# Editing a nanobody against septation protein SpoVG

The target, SpoVG from an unclassified Elusimicrobiota bacterium: MEITEVRITPRPEEKLKAYVDITLDSCFVVHNIRIVKLEKGLRVFMPARKKEDGTYKEIAHPITSDFRKRLEEKILAAYETKSKEIA

The starting nanobody: DVQLVESGGGVVQPGGSLRLSCVASGYTDYILGMGWYRQAPGKEREKVAHIYYDGDTNYADSAKGRFTISRDESKNTVYLQMNSLRPEDTAAYYCRADLGFGNPYYWGQGTLVTVSS

Predicted starting complex, target first:
Amino acid sequence: MEITEVRITPRPEEKLKAYVDITLDSCFVVHNIRIVKLEKGLRVFMPARKKEDGTYKEIAHPITSDFRKRLEEKILAAYETKSKEIA
Amino acid sequence: DVQLVESGGGVVQPGGSLRLSCVASGYTDYILGMGWYRQAPGKEREKVAHIYYDGDTNYADSAKGRFTISRDESKNTVYLQMNSLRPEDTAAYYCRADLGFGNPYYWGQGTLVTVSS
């Protein structure tokens, strides 16, 4: 499974840095991925919905550690490139 | 795997205060959020409060106005400040970590809170 496109939408916020869309194998899109700045650095969070009890549940996510790592790397590299284009 | 260790439970009089702590260790890089649940004898475990990576908090109605959840990201620690305690708050209090990427919920061993009347 290949990540064929990464679209970064930057946010002018202190913690939420961007929304991300990814395209898989040129045929499937995952929306609403988030890049968040935490004290230990940037982290990538999968789209989640807020349940009625106020807790979060992910709606799409990698199921293998290899794909998770590749996904995070591609997303963060695209974010860095986008940040340089805007700056 | 994530390990959660609660502390801060004890015996207090009605109207008293306690501060619970929960320290997460192990595979903590993907924690979406952490929270507190409680279970009194003969009752089901119920949510008390949660805090998520974006700072979003939510409280059960029974906790609003009396309990405050907070987080120290650098220590992977979540706190529950419990004020104006009542006998009906007597329960075992459990920490829960919600991890991303389809991981199960992780639970601590619990810490006992007794409010004697």
């Amino acid at each position: 499974m290949e990540i064929t496109e990464v679209r970064i939408t930057p946010r002018p916020e202190e913690k939420l840095k961007a929304y991300v869309d990814i395209t898989l194998d040129s045929c499937f899109v995952v929306h609403n991925i988030r890049i968040v700045k935490l004290e230990k650095g940037l982290r990538v969070f999968m789209p989640a919905r807020k349940k009625e009890d106020g807790t979060y549940k992910e709606i799409a996510h990698p199921i293998t550690s290899d794909f998770r790592k590749r996904l995070e790397e591609k997303i963060l590299a695209a974010y860095e490139t986008k940040s340089k284009e805007i700056a | 795997d994530v390990q959660l260790v609660e502390s801060g439970g004890g015996v207090v009089q009605p109207g008293g205060s306690l501060r619970l702590s929960c320290v997460a260790s192990g595979y903590t890089d993907y924690i979406l959020g952490m929270g507190w649940y409680r279970q009194a004898p003969g009752k089901e475990r119920e949510k008390v409060a949660h805090i998520y990576y974006d700072g979003d908090t939510n409280y059960a109605d029974s906790a609003k106005g009396r309990f405050t959840i907070s987080r120290d990201e650098s220590k992977n620690t979540v706190y529950l400040q419990m004020n104006s305690l009542r006998p009906e708050d007597t329960a075992a209090y459990y920490c829960r970590a919600d991890l991303g990427f389809g991981n199960p919920y992780y639970w601590g061993q619990g810490t006992l809170v007794t409010v004697s009347s």

The site centres on target strands bearing Arg34, Phe45, Tyr56 and Glu58, flanked by loops and a helix carrying Arg68. Every structure and binding effect here is computed, and none is measured.

Numbering is sequential along each chain, not by an antibody scheme. Residues belong to the binder unless assigned to the target. Each variant is built on and compared with the reference, the best design so far, and its edits carry forward only if it does better.

## Leu32Ile + Tyr52Phe

Would Leu32Ile + Tyr52Phe disrupt binding? Yes, predicted binding weakens. In CDR1, Ile32 keeps leucine's contact with target Phe45 but misses target Glu58. In CDR2, Phe52 lacks the hydroxyl that bonded to the backbone of target Tyr56, and Tyr53 and Asp54 also lose contacts with that residue. Either edit could be responsible.

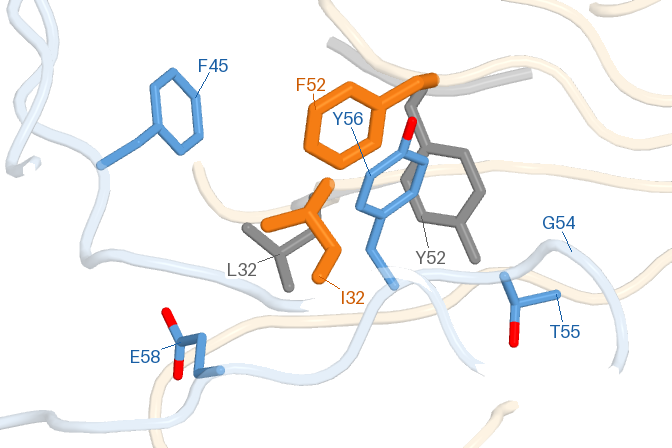
Leu32Ile and Tyr52Phe near target Phe45, Tyr56 and Glu58, with old side chains gray, new ones orange and target residues blue. These views use one predicted model apiece and draw its polar contacts as dashes; the description keeps to bonds found in a majority of the models.

## Tyr30Trp + Gly100His

Is Tyr30Trp + Gly100His enhancing, neutral or detrimental for affinity? Strongly detrimental, by prediction. Tyr30 in CDR1 rests against target Arg68, and Gly100 in CDR3 grazes target Glu58. Both replacements add bulk, but the variant has no reliable pose to show whether crowding is the cause.

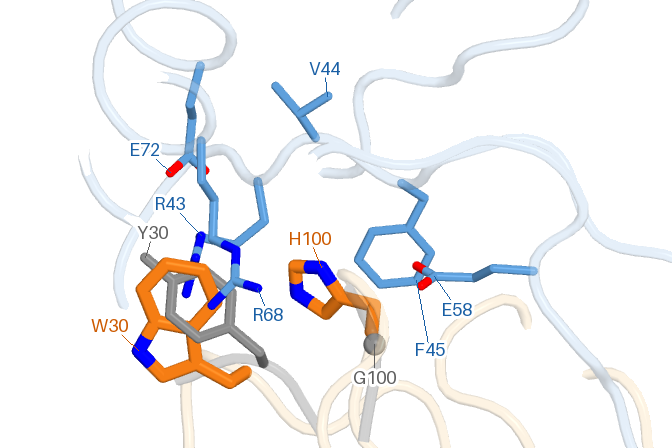
Tyr30Trp and Gly100His with target Phe45, Glu58 and Arg68.

## Tyr53Phe + Gly102Ser

Does Tyr53Phe + Gly102Ser bind more or less avidly than the reference? Far less avidly, the prediction says. Tyr53 in CDR2 hydrogen-bonds to target Arg34, which phenylalanine's side chain cannot do. Serine may also restrict CDR3 where Gly102 skims target Glu58 and His61. The new pose is too uncertain to decide.

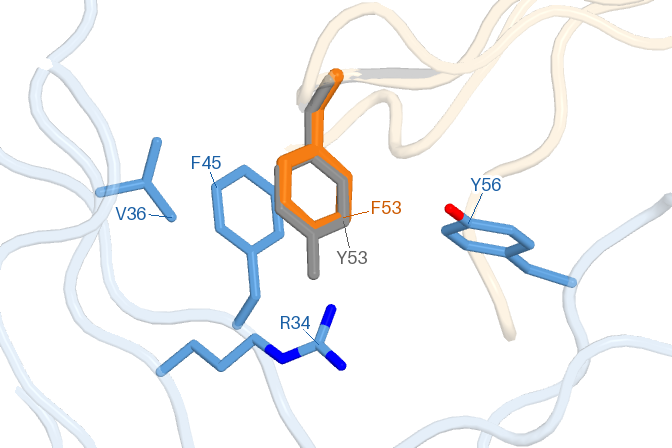
Tyr53Phe, laid onto the earlier pose, with target Arg34, Val36, Phe45 and Tyr56.

## Asp98Trp + Gly100Arg

Would Asp98Trp + Gly100Arg impair binding? Yes, severely, in the model. Asp98 has no stable target contact and Gly100 only brushes target Glu58. Two large side chains may not fit this part of CDR3, though no dependable pose emerges to confirm it.

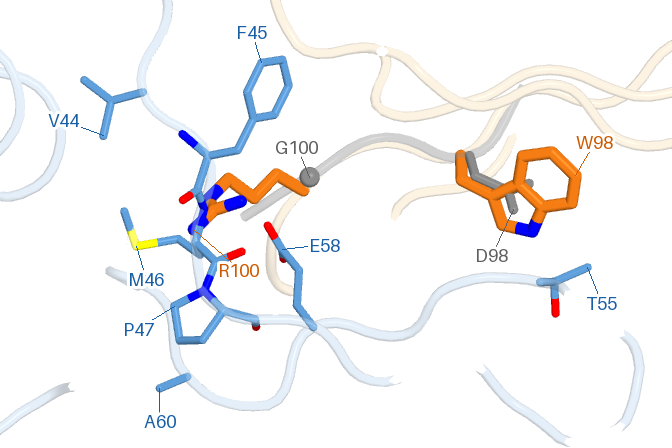
Asp98Trp and Gly100Arg, laid onto the earlier pose, with target Phe45, Thr55 and Glu58.

## Tyr52Asn + Leu99Lys

How should the effect of Tyr52Asn + Leu99Lys be classed? As strongly enhancing for predicted affinity, so this becomes the reference. Asn52 still lies against target Tyr56, but its backbone hydrogen-bond partner is now target Gly54. A compact amide may suit this strand edge. Position 99 in CDR3 has no lasting contact before or after, although an indirect contribution is possible. Thr28 also gains a bond to target Lys40.

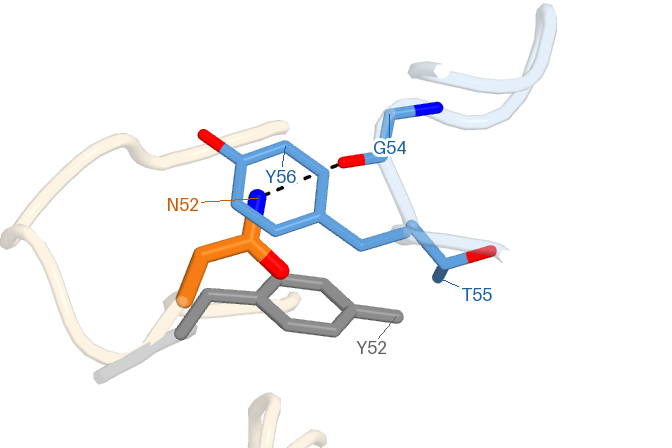
Tyr52Asn beside target Gly54, Thr55 and Tyr56.

## Asp98Asn + Tyr105Ser

Is Asp98Asn + Tyr105Ser a less or more avid binder? More avid, as modelled, and both edits are kept. Asp98 only grazes target Thr55, whereas Asn98 hydrogen-bonds to the backbone of target Tyr56, perhaps because an amide can donate where a carboxylate cannot. Ser105, also in CDR3, gives up a faint contact with target Lys51.

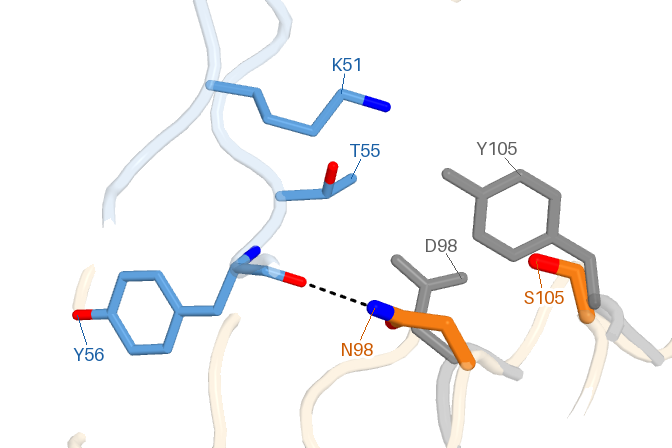
Asp98Asn and Tyr105Ser with target Lys51, Thr55 and Tyr56.

## Gly55Asp + Gly100Ala

Would Gly55Asp + Gly100Ala disrupt binding? No, predicted binding improves, making this the reference. Where glycine made no stable contact, Asp55 in CDR2 forms a salt bridge with target Lys15, taking over from Glu73. Ala100 still only brushes target Glu58. Tyr30 gains packing on target Phe45 and a bond to the backbone of target Val44, so the benefit may be partly indirect.

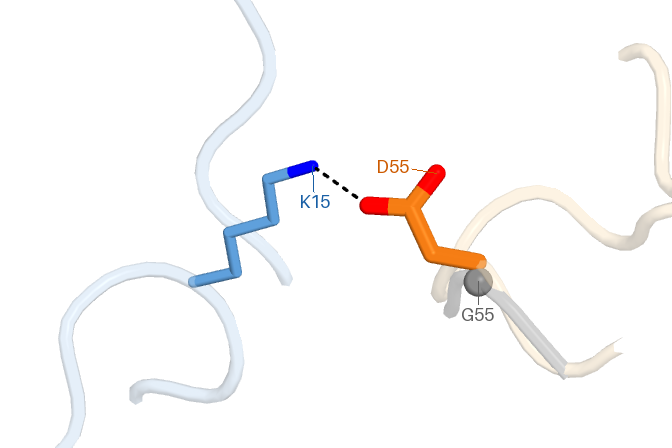
Gly55Asp with target Lys15.

## Tyr30His + Phe101Tyr

Is Tyr30His + Phe101Tyr enhancing, neutral or detrimental? Detrimental to computed affinity. His30 keeps tyrosine's hydrogen bond to target Glu72 but loses its contacts with target Arg43, Val44 and Phe45. In CDR3, Tyr101 retains phenylalanine's contacts and adds target His61 and Glu72. The losses at 30 plausibly outweigh those gains.

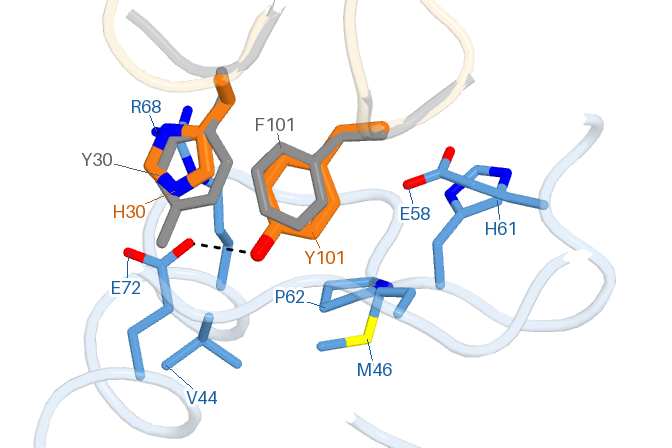
Tyr30His and Phe101Tyr with target Val44, His61, Arg68 and Glu72.

## Tyr30Phe + Asn52Gln

Does Tyr30Phe + Asn52Gln bind less or more avidly? Much less avidly, by prediction. Phe30 loses both hydrogen bonds and packs against target Arg43 alone. Gln52 preserves asparagine's contacts and adds target Thr55, so suspicion falls mainly on the missing hydroxyl at 30.

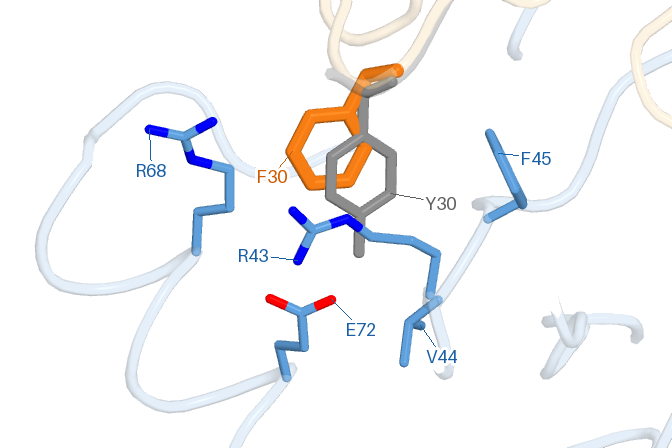
Tyr30Phe with target Arg43, Val44, Phe45 and Glu72.

## Asp54Pro + Arg96Ser

Would Asp54Pro + Arg96Ser disturb binding? Yes, the predicted loss is large. Asp54 in CDR2 pairs with target Arg34 and bonds to target Tyr56, while Arg96 in CDR3 pairs with target Asp53. Removing both charges is a likely cause, and proline may distort its loop, but the variant's pose is unresolved.

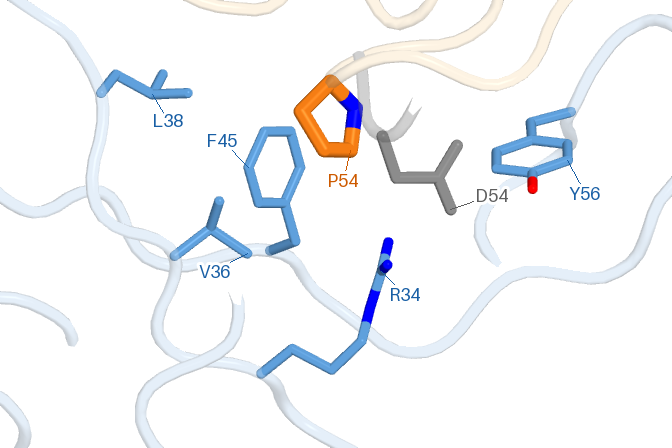
Asp54Pro with target Arg34 and Tyr56.

## Tyr30Arg + Asn52Arg

Which class fits Tyr30Arg + Asn52Arg: enhancing, neutral or detrimental? Highly detrimental, as computed. Arg30 forms a salt bridge with target Glu72 but loses target Val44 and Phe45 and sits near target Arg43. Arg52 drops the bond to target Gly54 and approaches target Arg34. Repulsion between like charges probably contributes.

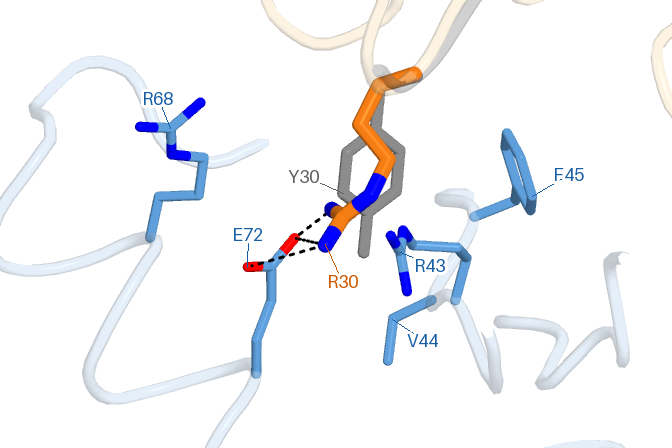
Tyr30Arg with target Arg43, Phe45 and Glu72.

## Tyr30Gly + Leu32Phe

Is Tyr30Gly + Leu32Phe more or less avid than the reference? Far less avid in the model. Glycine forfeits all of Tyr30's contacts. Phe32 adds packing on target Ala48 and Tyr56, apparently without compensating, and Asp54 loses its salt bridge to target Arg34.

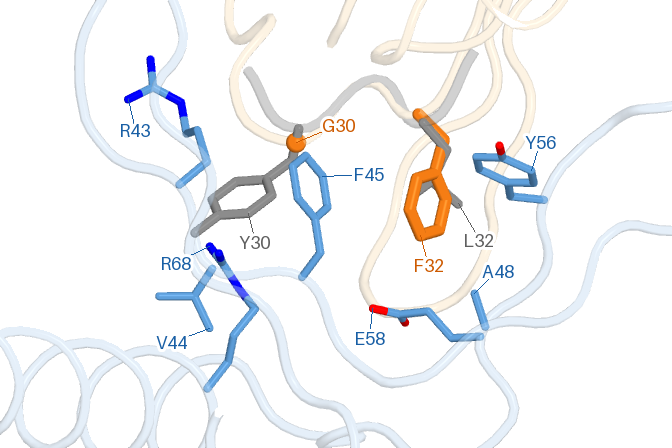
Tyr30Gly and Leu32Phe with target Arg43, Phe45, Ala48 and Tyr56.

## Tyr30Trp + Asp56Arg

Would Tyr30Trp + Asp56Arg disrupt binding? Yes, predicted binding falls sharply. Trp30 packs against target Arg43 and Phe45 but makes neither of tyrosine's hydrogen bonds. The charge reversal in CDR2 removes Asp56's salt bridge to target Lys50, leaving arginine grazing target Tyr56. Both losses could matter.

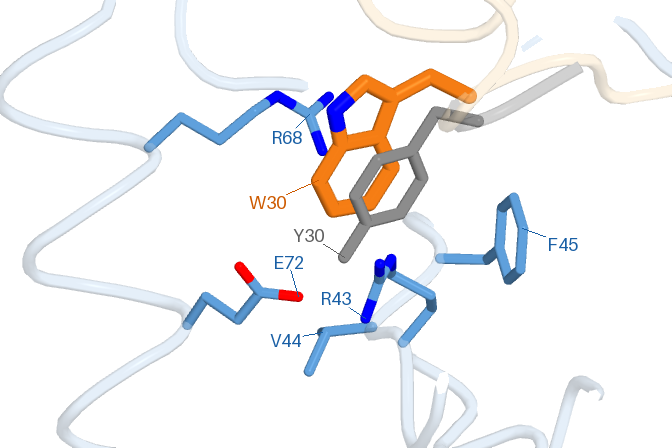
Tyr30Trp with target Arg43, Val44, Phe45 and Glu72.

## Asn52Phe + Asp54Val

Is the effect of Asn52Phe + Asp54Val enhancing, neutral or detrimental? Very detrimental to predicted affinity. These nonpolar side chains cannot reproduce Asn52's bond to target Gly54 or Asp54's bonds to target Arg34 and Tyr56. That is a plausible explanation, though the model finds no trustworthy pose.

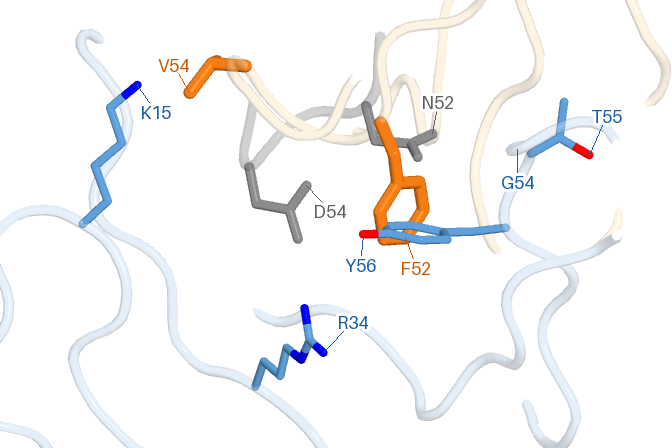
Asn52Phe and Asp54Val, laid onto the earlier pose, with target Arg34, Gly54 and Tyr56.

## Leu32Trp + Phe101Gly

Does Leu32Trp + Phe101Gly bind more or less avidly? Less avidly, as computed. Trp32 adds packing on target Arg34, Ala48 and Tyr56 and bonds to target Glu58, but may crowd Tyr53, which loses its hold on target Arg34, Phe45 and Tyr56. Gly101 keeps its backbone bond to target Glu58 but surrenders the ring's packing on target Met46, Pro62 and Arg68.

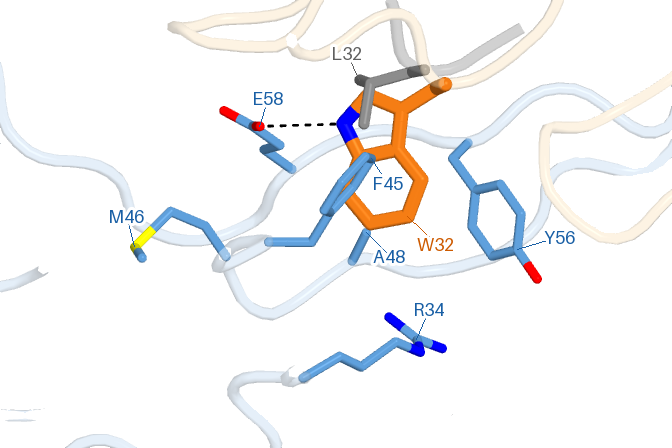
Leu32Trp with target Arg34, Phe45, Ala48, Tyr56 and Glu58.

## Tyr53Leu + Asp55Ala

Would Tyr53Leu + Asp55Ala impair binding? Yes, weaker binding is expected. Leu53 touches only target Phe45, losing tyrosine's bond to target Arg34 and its packing on target Val36 and Tyr56. Ala55 cannot pair with target Lys15, though Glu73 resumes that role and may soften the loss.

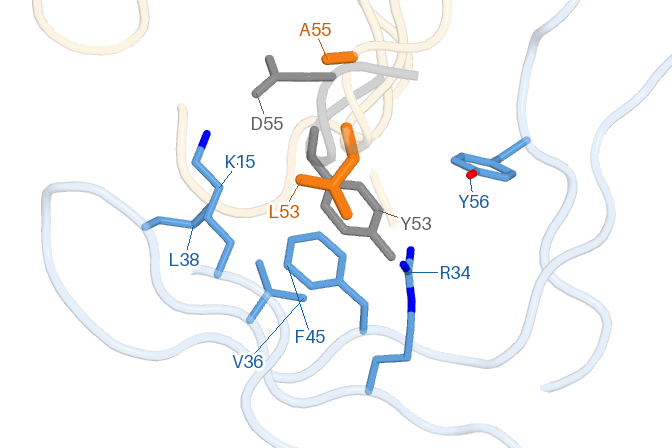
Tyr53Leu and Asp55Ala with target Lys15, Arg34, Phe45 and Tyr56.

## Tyr53Arg + Asp55Ala

Is Tyr53Arg + Asp55Ala enhancing, neutral or detrimental? Strongly detrimental, by prediction. Since Ala55 is shared with the previous variant, the steeper fall points to arginine suiting position 53 less than leucine does. It may repel target Arg34, tyrosine's hydrogen-bond partner, but the pose is too doubtful to tell.

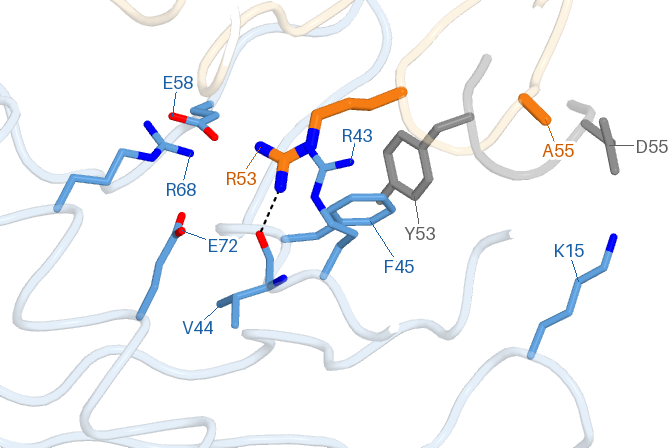
Tyr53Arg and Asp55Ala with target Lys15, Arg43, Phe45 and Glu58.

## Tyr30Asp + Phe101Leu

Does Tyr30Asp + Phe101Leu bind less or more avidly? Much less avidly, the model suggests. Asp30 loses tyrosine's packing and bonds, merely skimming target Arg43 and Arg68. Leu101 keeps contacts with target Glu58 and Arg68 but loses target Met46 and Pro62. Both rings seem to supply reach that smaller side chains lack.

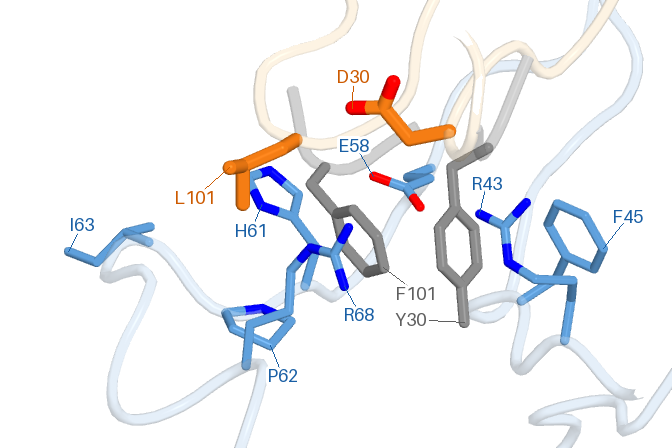
Tyr30Asp and Phe101Leu with target Arg43, Phe45, Pro62 and Arg68.

## The best design

The best design carries Tyr52Asn + Gly55Asp + Asp98Asn + Leu99Lys + Gly100Ala + Tyr105Ser. It is predicted to bind far better than the start, with a confidently modelled interface.

Its sequence: DVQLVESGGGVVQPGGSLRLSCVASGYTDYILGMGWYRQAPGKEREKVAHINYDDDTNYADSAKGRFTISRDESKNTVYLQMNSLRPEDTAAYYCRANKAFGNPSYWGQGTLVTVSS

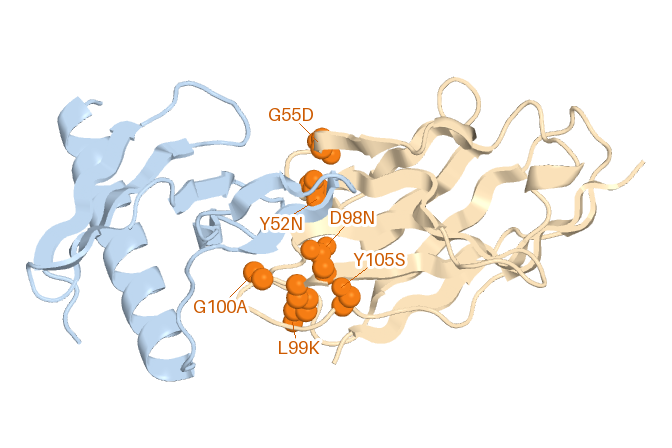
The whole final complex, with the target pale blue, the binder pale orange and side chains that differ from the start as orange spheres.

## What this target wants

Edits came in pairs, so preferences at single positions are inferences. The predictions favor three aromatic anchors: Tyr30 along target Arg43, Val44 and Phe45, also bonding to target Glu72; Tyr53 bonding to target Arg34 and packing on target Val36, Phe45 and Tyr56; and Phe101 against target Met46, Pro62 and Arg68. Leucine suits position 32, against target Phe45 and Glu58.

They also favor compact amides, Asn52 and Asn98, for the backbone of target Gly54 and Tyr56. Aspartates at 54, 55 and 56 complement target Arg34, Lys15 and Lys50, while Asp29 pairs with target Arg43 and Arg96 with target Asp53.

The predictions argue against replacing either tyrosine, shrinking Phe101, adding bulk at 32 or 100, stripping CDR2 of its acids, or placing arginine beside the target's positive charges.